The target is a helix-turn-helix transcriptional regulator from Bacillaceae, possibly a single domain of it: MQEIEFQLRGKVIRLARLMKNCRPRDFAKMASVDADYLSKIEREVRSMSRLNEIRLLRALRELGVTDAQLAALQIIVEHDEGKFDE

The starting binder is an antibody Fv, numbered sequentially along each chain: VH: QVQLQQSGPRLVRPSQTLSLTCAISGDSVNNDDVYWSWIRQSPSRGLEWLGRTLYSGEQYNDYAVSVKSRITVNPDTSRNQFTLQLNSVTPEDTALYYCARELLRLTVFLSSYLDYWGQGTLVTVSS VL: QSALTQPASVSGSPGQSITISCTGTSSNIGGTNSVNWYQQHPDKAPKVLLYEVSKRPSGVSSRFSGSKSGNTASLTISGLQAEDQADYHCSSLYFKSYIVFGGGTKLTVL

Modelled complex:
Amino acid sequence: MQEIEFQLRGKVIRLARLMKNCRPRDFAKMASVDADYLSKIEREVRSMSRLNEIRLLRALRELGVTDAQLAALQIIVEHDEGKFDE
Amino acid sequence: QVQLQQSGPRLVRPSQTLSLTCAISGDSVNNDDVYWSWIRQSPSRGLEWLGRTLYSGEQYNDYAVSVKSRITVNPDTSRNQFTLQLNSVTPEDTALYYCARELLRLTVFLSSYLDYWGQGTLVTVSS
Amino acid sequence: QSALTQPASVSGSPGQSITISCTGTSSNIGGTNSVNWYQQHPDKAPKVLLYEVSKRPSGVSSRFSGSKSGNTASLTISGLQAEDQADYHCSSLYFKSYIVFGGGTKLTVL
């Protein structure tokens, strides 16, 4: 049984934040990142640095997002986009 | 191959500051793929994570709630080491202290584990 | 006192399988895949045995396996050998990705 490893997506961060009903400004403050930067990350028009990826993942955990929820959201995003990539 | 070598005094009096040093070989304290962590072990509390530092253009530290008001962890890039300072110690701080490398894995989630440990330093806090 | 509960001791005979449990909450083991196991022989530092529930670092025998269900993680040692006699500690990430440990389990090989 093979484990599929994905890299975190900005779309997944956005969906996870929305699942917790957290406003972008509040989440950016929690993660200690700039609100405009967060917007670009969530829209995937800018890549995440390693440190900012750590900050964002820690903030999602602080909101109560579980690793299982992140994995599920990642699979949903990848499946939804497979229609466009094929 | 990563090795961590600890040093520091083994006897500290109550109310004083406990200071320990962890020298790194085979890696850099500036490595932003890892945290550099301190853990202690006592018969009554078992293993207890105390705090960590990550350097990535700037220093990012986390401290356990139980010691947050008394602890400082600092990297020293010139000597390739990191230090623990624990202020205002009491006999309850008597323990075997370890430094360790905390290897980070970033996939869809953040995970970490302590893959290299120092040799341990037994610190006694006593009058 | 420990955030994660382990049995204080377990024992087994050579060649048998044993399992050590580690129970937490939805805020730690139930919420993260960052659940690790460490082996500690007397007077030695802990050594990582498993990470991310079930993954083995290079050099760790396949006799060691891990799983979790809900808020409980399990370490299984098959083909028990005398050198497996040691203390075993689980750990998990929780809130702000801080580390918590179990109280430890002393394994005796009979």
């Amino acid at each position: 049984m093979q484990e599929i490893e994905f890299q975190l997506r900005g779309k997944v961060i956005r969906l996870a934040r929305l699942m917790k009903n957290c406003r972008p400004r509040d989440f950016a403050k929690m993660a200690s990142v700039d609100a405009d930067y967060l917007s670009k990350i969530e829209r995937e028009v800018r890549s995440m640095s390693r440190l900012n990826e750590i900050r964002l993942l820690r903030a999602l955990r602080e909101l109560g997002v579980t690793d299982a929820q992140l994995a599920a959201l990642q699979i949903i995003v990848e499946h939804d986009e497979g229609k466009f990539d094929e | 191959q990563v090795q961590l070598q600890q040093s520091g005094p083994r006897l500290v009096r109550p109310s004083q500051t406990l200071s320990l040093t962890c020298a790194i070989s085979g890696d850099s304290v500036n490595n932003d793929d890892v945290y550099w962590s301190w853990i202690r072990q006592s018969p009554s509390r078992g293993l207890e994570w105390l705090g960590r530092t990550l350097y990535s253009g700037e220093q990012y530290n986390d401290y356990a709630v139980s010691v947050k008001s008394r602890i400082t962890v600092n990297p020293d890039t010139s000597r390739n080491q990191f230090t623990l300072q624990l202020n205002s110690v009491t006999p309850e701080d008597t323990a075997l202290y370890y430094c360790a490398r905390e290897l980070l894995r970033l996939t869809v989630f953040l995970s970490s584990y302590l893959d290299y440990w120092g040799q341990g330093t037994l610190v006694t806090v006593s009058s | 006192q420990s955030a994660l509960t382990q049995p204080a001791s377990v024992s087994g005979s050579p060649g048998q399988s044993i399992t050590i449990s580690c129970t937490g909450t939805s805020s730690n083991i139930g919420g993260t895949n960052s659940v690790n196991w460490y082996q500690q022989h007397p007077d030695k530092a802990p050594k990582v045995l498993l990470y991310e529930v079930s993954k083995r670092p290079s050099g760790v025998s396949s006799r060691f396996s891990g799983s979790k269900s809900g808020n409980t993680a399990s370490l299984t040692i098959s083909g028990l050998q005398a050198e497996d006699q040691a203390d075993y500690h689980c750990s998990s990430l929780y809130f702000k990705s801080y580390i918590v440990f179990g109280g430890g389990t002393k394994l005796t090989v009979l």

All structures and effects on binding described here are computed predictions, untested by experiment.

Compare the heavy-chain Asp32→Glu variant with the starting design: which is predicted to bind the target more tightly?

The variant is, and it becomes the reference, the best design so far and the basis for the next round. This CDR-H1 residue makes a backbone hydrogen bond to target Arg50 both before and after the mutation. The longer glutamate may place its negative charge more favorably near the arginine, but the contacts themselves do not explain the gain.

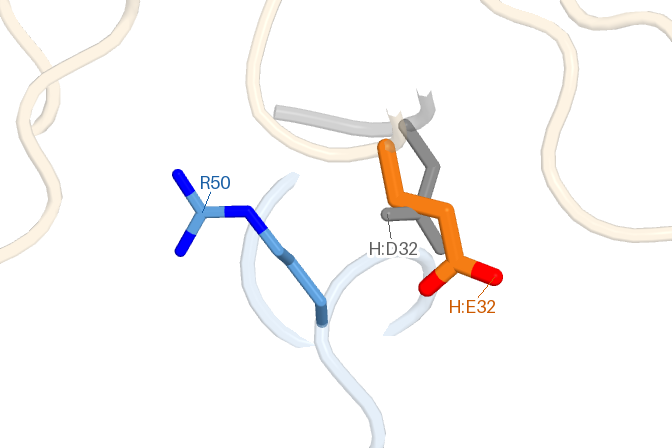
Heavy-chain Asp32→Glu beside target Arg50, with the old side chain in gray, the new one in orange and the target in blue. Each close-up shows one of several predicted models, with close polar atoms joined by dashes; the text counts only contacts that most of the models share.

I'm deciding whether to order the light-chain Phe95→Arg variant. Is it expected to bind better or worse than the reference?

Worse; predicted binding drops, and the reference stands. In CDR-L3, the phenylalanine ring rests against target Glu62. Arginine might seem a natural partner for that acid, yet here it makes no stable contact with the target. The likely cost is packing given up with nothing in return.

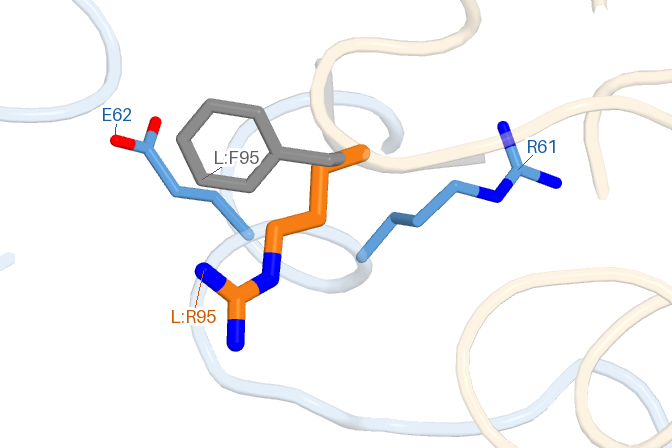
Light-chain Phe95→Arg with target Arg61 and Glu62.

Does the variant combining light-chain Tyr94→Asp, Phe95→Arg and Ser97→Asn lose predicted affinity?

No, it gains a great deal in the model, and all three CDR-L3 mutations enter the reference. Light-chain Arg95 replaces the ring's packing with a hydrogen bond to the backbone of target Glu62. Light-chain position 94 only grazes target Arg61 as either residue, while position 97 gives up its hydrogen bond to that arginine and lies loosely beside target Arg58 and Arg61.

Elsewhere, light-chain Ser27, Gly31 and Leu93 gain backbone hydrogen bonds to target Arg61, suggesting that the loops settle more closely around it. Since Phe95→Arg alone is unfavorable, its effect appears to depend on its neighbors, and no single mutation can take the credit.

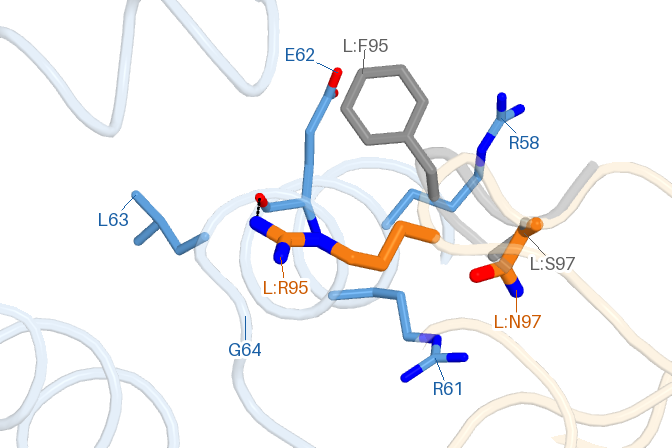
Light-chain Phe95→Arg and Ser97→Asn with target Arg58, Arg61, Glu62, Leu63 and Gly64.

Which is modeled to bind more tightly, the heavy-chain Phe109→Ile variant or the reference?

Neither; they look equivalent, so phenylalanine stays. This CDR-H3 residue lies against target Asp67. Isoleucine keeps that contact and reaches target Leu70, while heavy-chain Tyr60 picks up target Ile54. Either hydrophobic shape seems to serve, and the added contacts bring no clear benefit.

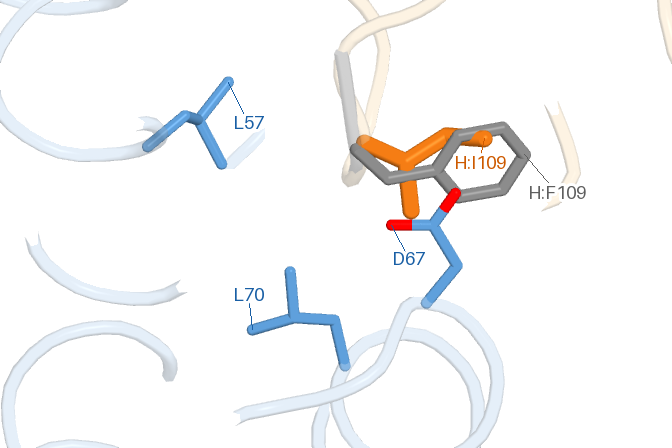
Heavy-chain Phe109→Ile with target Leu57, Asp67 and Leu70.

If I order the heavy-chain Tyr60→Asp variant, should I expect better or worse binding?

Neither, predicted binding is about the same, and the mutation is not kept. In the reference, this CDR-H2 tyrosine leans on target Leu51 and Arg55 and hydrogen-bonds to target Arg58. Aspartate retains only the leucine contact. Perhaps a negative charge near the arginines offsets the loss, or perhaps those contacts contribute little.

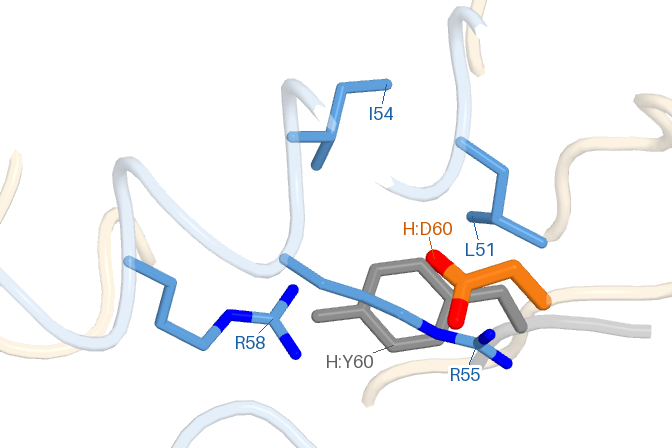
Heavy-chain Tyr60→Asp with target Leu51, Ile54, Arg55 and Arg58.

Is the light-chain Thr32→Tyr variant predicted to lose affinity?

Yes, computed affinity falls, so threonine remains. The CDR-L1 threonine hydrogen-bonds to target Asp67, whereas tyrosine presses against target Arg61 and Asp67. The heavy chain gains some packing, but light-chain Ser27, Gly31 and Leu93 lose their backbone hydrogen bonds to target Arg61. The large ring plausibly disturbs the fit of the loops around that arginine.

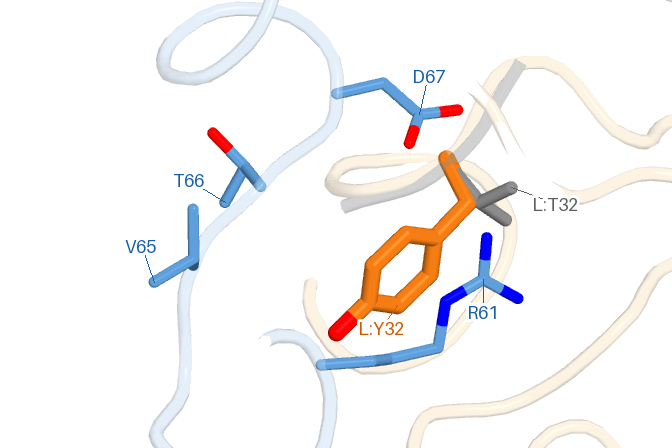
Light-chain Thr32→Tyr with target Arg61, Val65, Thr66 and Asp67.

Set the heavy-chain Leu104→Ile variant beside the reference: which has the tighter predicted binding?

The variant does, and it becomes the new reference. Leucine at this CDR-H3 position only brushes target Arg50 and Ile54. Isoleucine packs against target Ile54 and makes a backbone hydrogen bond to target Arg50. Branching closer to the backbone may help seat the loop on the target helix. Other contacts shift too: heavy-chain Phe109 reaches target Ala71, heavy-chain Glu58 leaves target Leu51, and light-chain Gly31 and Leu93 lose their backbone bonds to target Arg61.

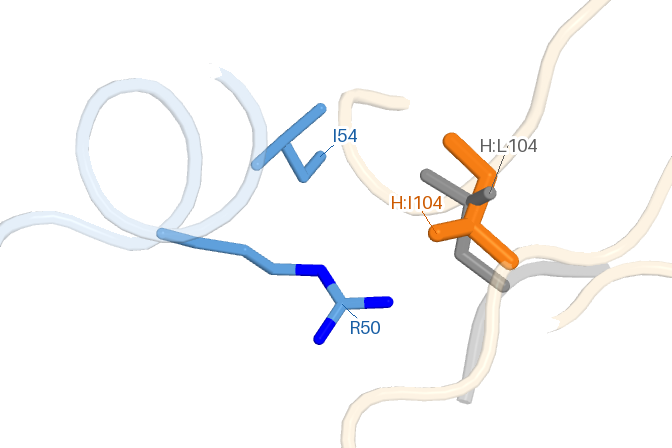
Heavy-chain Leu104→Ile with target Arg50 and Ile54.

I'm considering heavy-chain Arg105→Ile and Leu106→Ser together with light-chain Ser34→Asp. Is the prediction better or worse than for the reference?

Far worse; modeled binding drops sharply, and none is carried forward. Heavy-chain Leu106 in CDR-H3 nestles against target Arg50, Glu53 and Ile54, and the small, polar serine holds none of these contacts. Heavy-chain position 105 loses its faint contact with target Glu5 and Arg50. Target Arg50 also loses packing from heavy-chain Asp33 and the backbone bond from heavy-chain Ile104.

Light-chain position 34 stays at the edge of target Asp67, now with a like charge. Removing the leucine is a plausible cause of the drop, but this round cannot separate the three mutations.

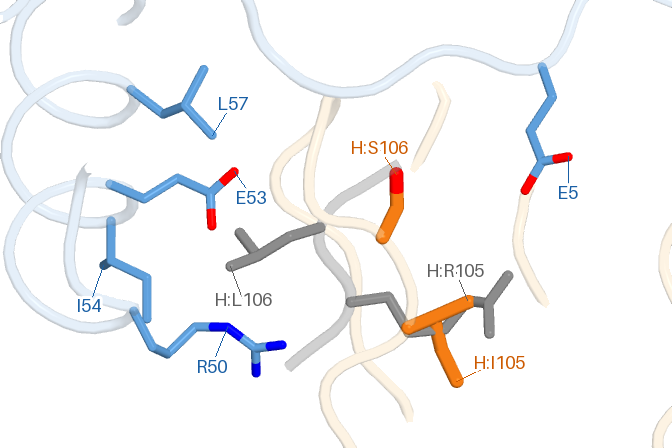
Heavy-chain Leu106→Ser and Arg105→Ile with target Glu5, Arg50, Glu53, Ile54 and Leu57.

Does light-chain Lys96→Ala cost any predicted affinity?

No, affinity is preserved in the model, and the reference is unchanged. Lysine and alanine alike make only glancing contact with target Arg58 and Glu62. The long, charged side chain at this CDR-L3 position therefore seems to add little.

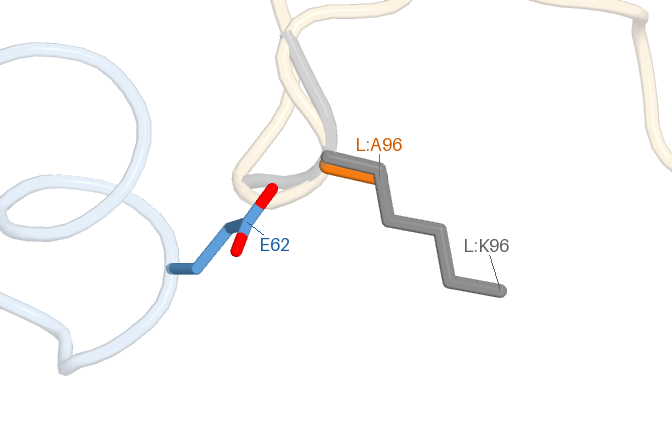
Light-chain Lys96→Ala with target Glu62.

Between the heavy-chain Leu110→Ile variant and the reference, which is expected to bind more tightly?

Neither; they come out about level, and leucine is retained. Both CDR-H3 side chains cover target Ile54 and Leu57, though only leucine also packs against target Arg58. That arginine loses its contacts with heavy-chain Tyr35 and light-chain Asn97 as well, while light-chain Leu93 and Asp94 gain backbone hydrogen bonds to target Arg61. With the hydrophobic patch still covered, these shifts may cancel out.

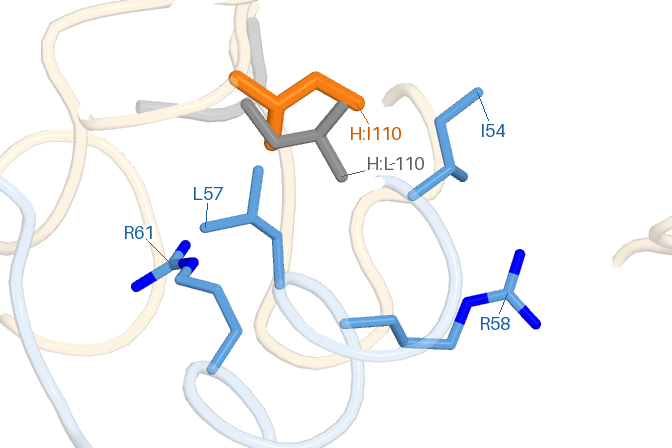
Heavy-chain Leu110→Ile with target Ile54, Leu57, Arg58 and Arg61.

Suppose I order the light-chain Thr32→His variant. Is it predicted to bind better or worse?

Worse; expected binding weakens, and the mutation is set aside. Like tyrosine, histidine exchanges the hydrogen bond to target Asp67 for packing against target Arg61 and Asp67. Among the wider changes, heavy-chain Arg105 gains a salt bridge to target Glu3, but heavy-chain Leu106 and Val108 slip off target Ile54 and Gln74, respectively. A second ring faring poorly suggests that this site has limited room.

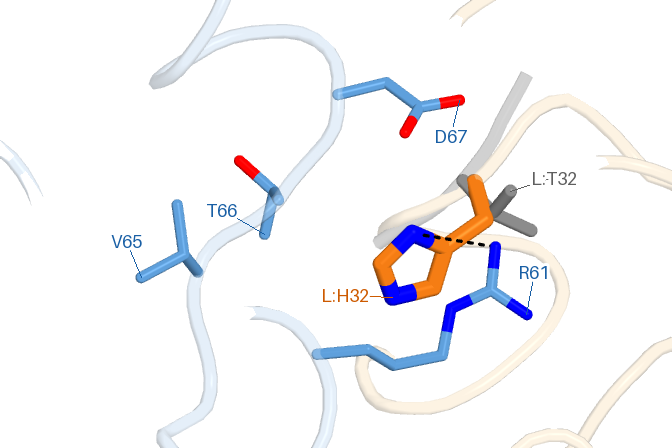
Light-chain Thr32→His with target Arg61, Val65, Thr66 and Asp67.

Does a variant with heavy-chain Leu54→Phe and Phe109→Glu plus light-chain Thr32→Glu lose affinity in the model?

Yes, the predicted loss is large, and the reference stands. Before the mutations, heavy-chain Leu54 in CDR-H2 skims target Leu51, heavy-chain Phe109 lies against target Asp67 and Ala71, and light-chain Thr32 hydrogen-bonds to that same aspartate. The variant cannot be placed reliably on the target, so its contacts are unknown. Two new acids near target Asp67 could well repel it, although no one mutation can be blamed.

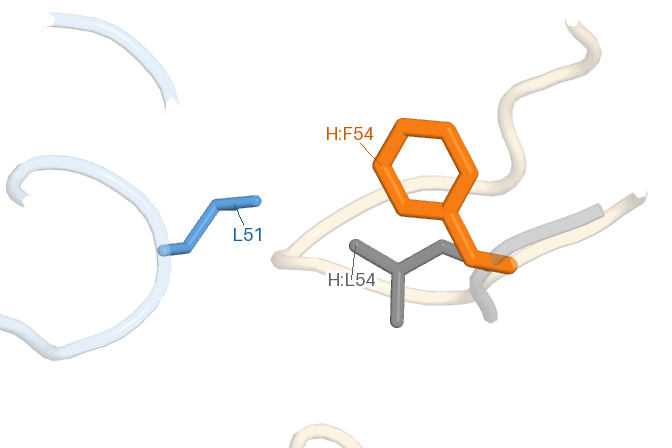
Heavy-chain Leu54→Phe near target Leu51, with the variant laid onto the reference's pose.

Compare a variant carrying light-chain Thr32→Ser, Leu93→Phe and Arg95→Asp with the reference: which is computed to bind more tightly?

The reference is, so it stays. In the light chain, Ser32 lacks threonine's hydrogen bond to target Asp67, and Phe93 packs against target Arg61, which leucine only grazes. Light-chain Asp95 trades the bond to the backbone of target Glu62 for a salt bridge with target Arg61. Meanwhile, heavy-chain Tyr35 and light-chain Asn97 let go of target Arg58. The new contacts apparently fail to repay the losses, but this round does not isolate a cause.

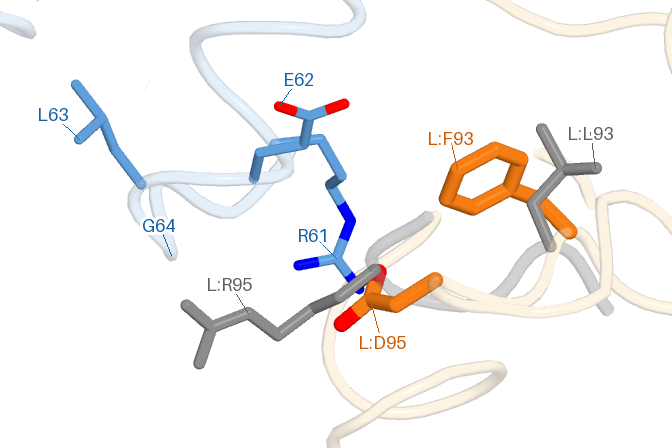
Light-chain Arg95→Asp and Leu93→Phe with target Arg61, Glu62, Leu63 and Gly64.

I'm weighing an order for the heavy-chain Arg52→Trp variant. Is its predicted binding better or worse?

Neither, it's about the same, and arginine stays. This CDR-H2 residue puts a positive charge close to target Arg58. Tryptophan removes that charge but makes little contact, and heavy-chain Tyr35 loses its hydrogen bond to the same target arginine. Light-chain Arg95 and Asn97 gain contacts with target Glu62 or Gly64. The repulsion may be mild, or its relief may be offset by the lost bond.

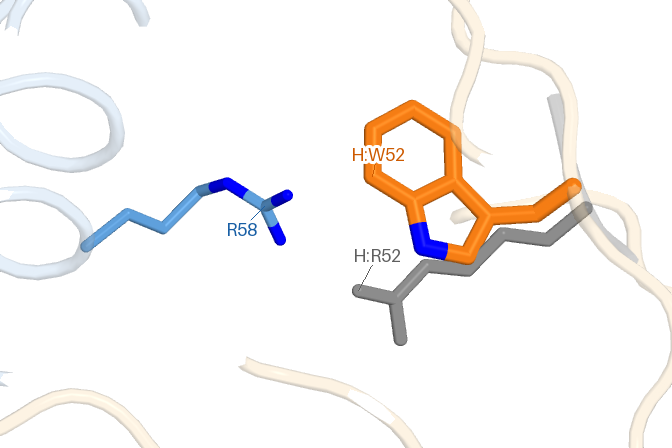
Heavy-chain Arg52→Trp with target Arg58.

Is affinity expected to fall with light-chain Leu93→Thr?

No, predicted affinity holds about steady, and the mutation is not adopted. Where the CDR-L3 leucine scarcely meets target Arg61, threonine hydrogen-bonds to it through both backbone and side chain. Light-chain Thr32 and Asp94 also gain contacts with that arginine. Such bonds replace ones made with water, which may be why they yield no clear advantage.

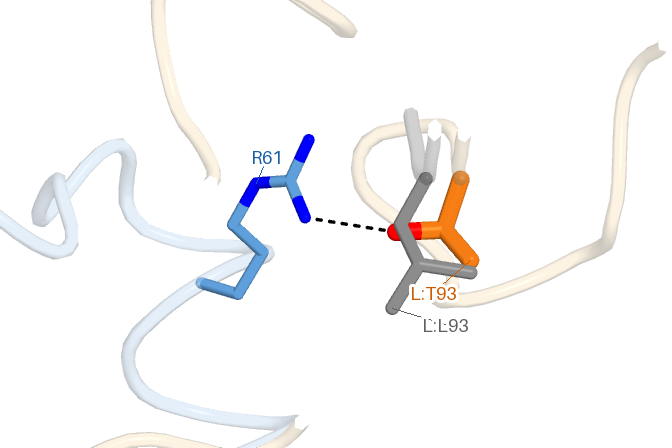
Light-chain Leu93→Thr with target Arg61.

Which is predicted to hold the target more tightly, the reference or the variant with light-chain Thr32→Ser alone?

Neither; they look alike, and threonine is kept. Serine loses the hydrogen bond to target Asp67 and only lightly touches it and target Arg61. Light-chain Asn33 gains packing against target Asp67 and light-chain Lys55 forms a salt bridge with target Glu5, while heavy-chain Phe109 leaves target Ala71.

Alongside the tyrosine and histidine results, this suggests that small size matters more here than the hydrogen bond. It also points to light-chain Leu93→Phe, Arg95→Asp or a combined effect as the source of the predicted loss in the earlier round containing this serine.

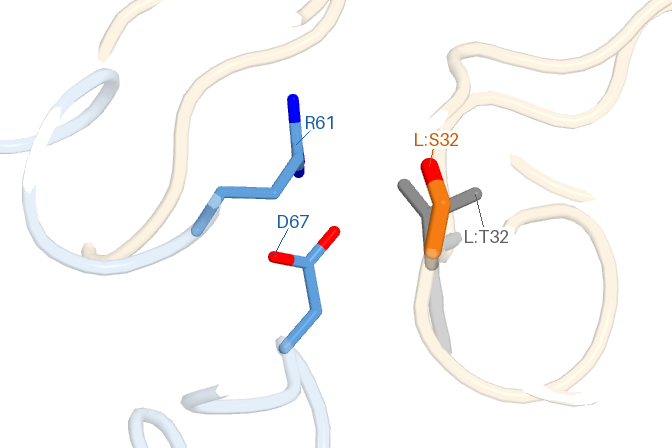
Light-chain Thr32→Ser with target Arg61 and Asp67.

Which design comes out best overall?

It is the one carrying heavy-chain Asp32→Glu and Leu104→Ile with light-chain Tyr94→Asp, Phe95→Arg and Ser97→Asn. It is predicted to bind far better than the start, and its interface is modeled with confidence.

Its sequence is: VH: QVQLQQSGPRLVRPSQTLSLTCAISGDSVNNEDVYWSWIRQSPSRGLEWLGRTLYSGEQYNDYAVSVKSRITVNPDTSRNQFTLQLNSVTPEDTALYYCARELIRLTVFLSSYLDYWGQGTLVTVSS VL: QSALTQPASVSGSPGQSITISCTGTSSNIGGTNSVNWYQQHPDKAPKVLLYEVSKRPSGVSSRFSGSKSGNTASLTISGLQAEDQADYHCSSLDRKNYIVFGGGTKLTVL

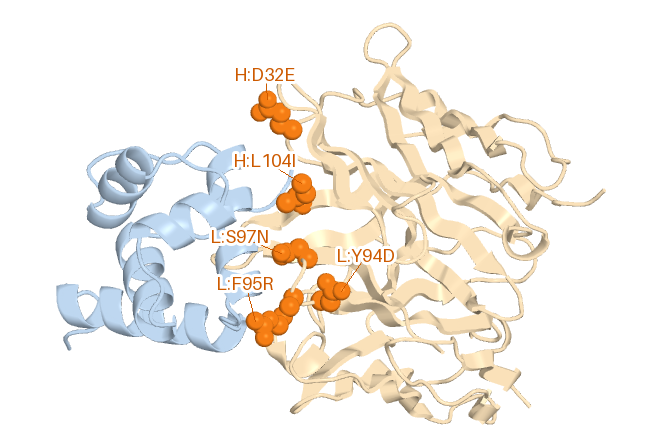
The whole final complex, with the target in pale blue, the binder in pale orange and the side chains that differ from the start as orange spheres.

What does this target want from a binder?

The predictions favor a hydrophobic CDR-H3 against the target's helices. On the heavy chain, that means isoleucine at 104 and probably leucine at 106 beside target Arg50 and Ile54, leucine or isoleucine at 110 over target Ile54 and Leu57, and phenylalanine or isoleucine at 109. Near target Arg50, they prefer glutamate to aspartate at heavy-chain 32, next to the salt bridge from heavy-chain Asp33.

On the light chain, they favor a small threonine or serine at 32 facing target Asp67, and Asp94, Arg95 and Asn97 as a set beside target Arg58, Arg61 and Glu62. Heavy-chain 52 and 60 and light-chain 93 and 96 tolerate the single substitutions tried.

The predictions argue against rings at light-chain 32 and against light-chain Arg95 without its companion mutations. More tentatively, since the evidence comes from combined mutations, they discourage stripping the hydrophobic side chain from heavy-chain 106 or bringing acids up to target Asp67.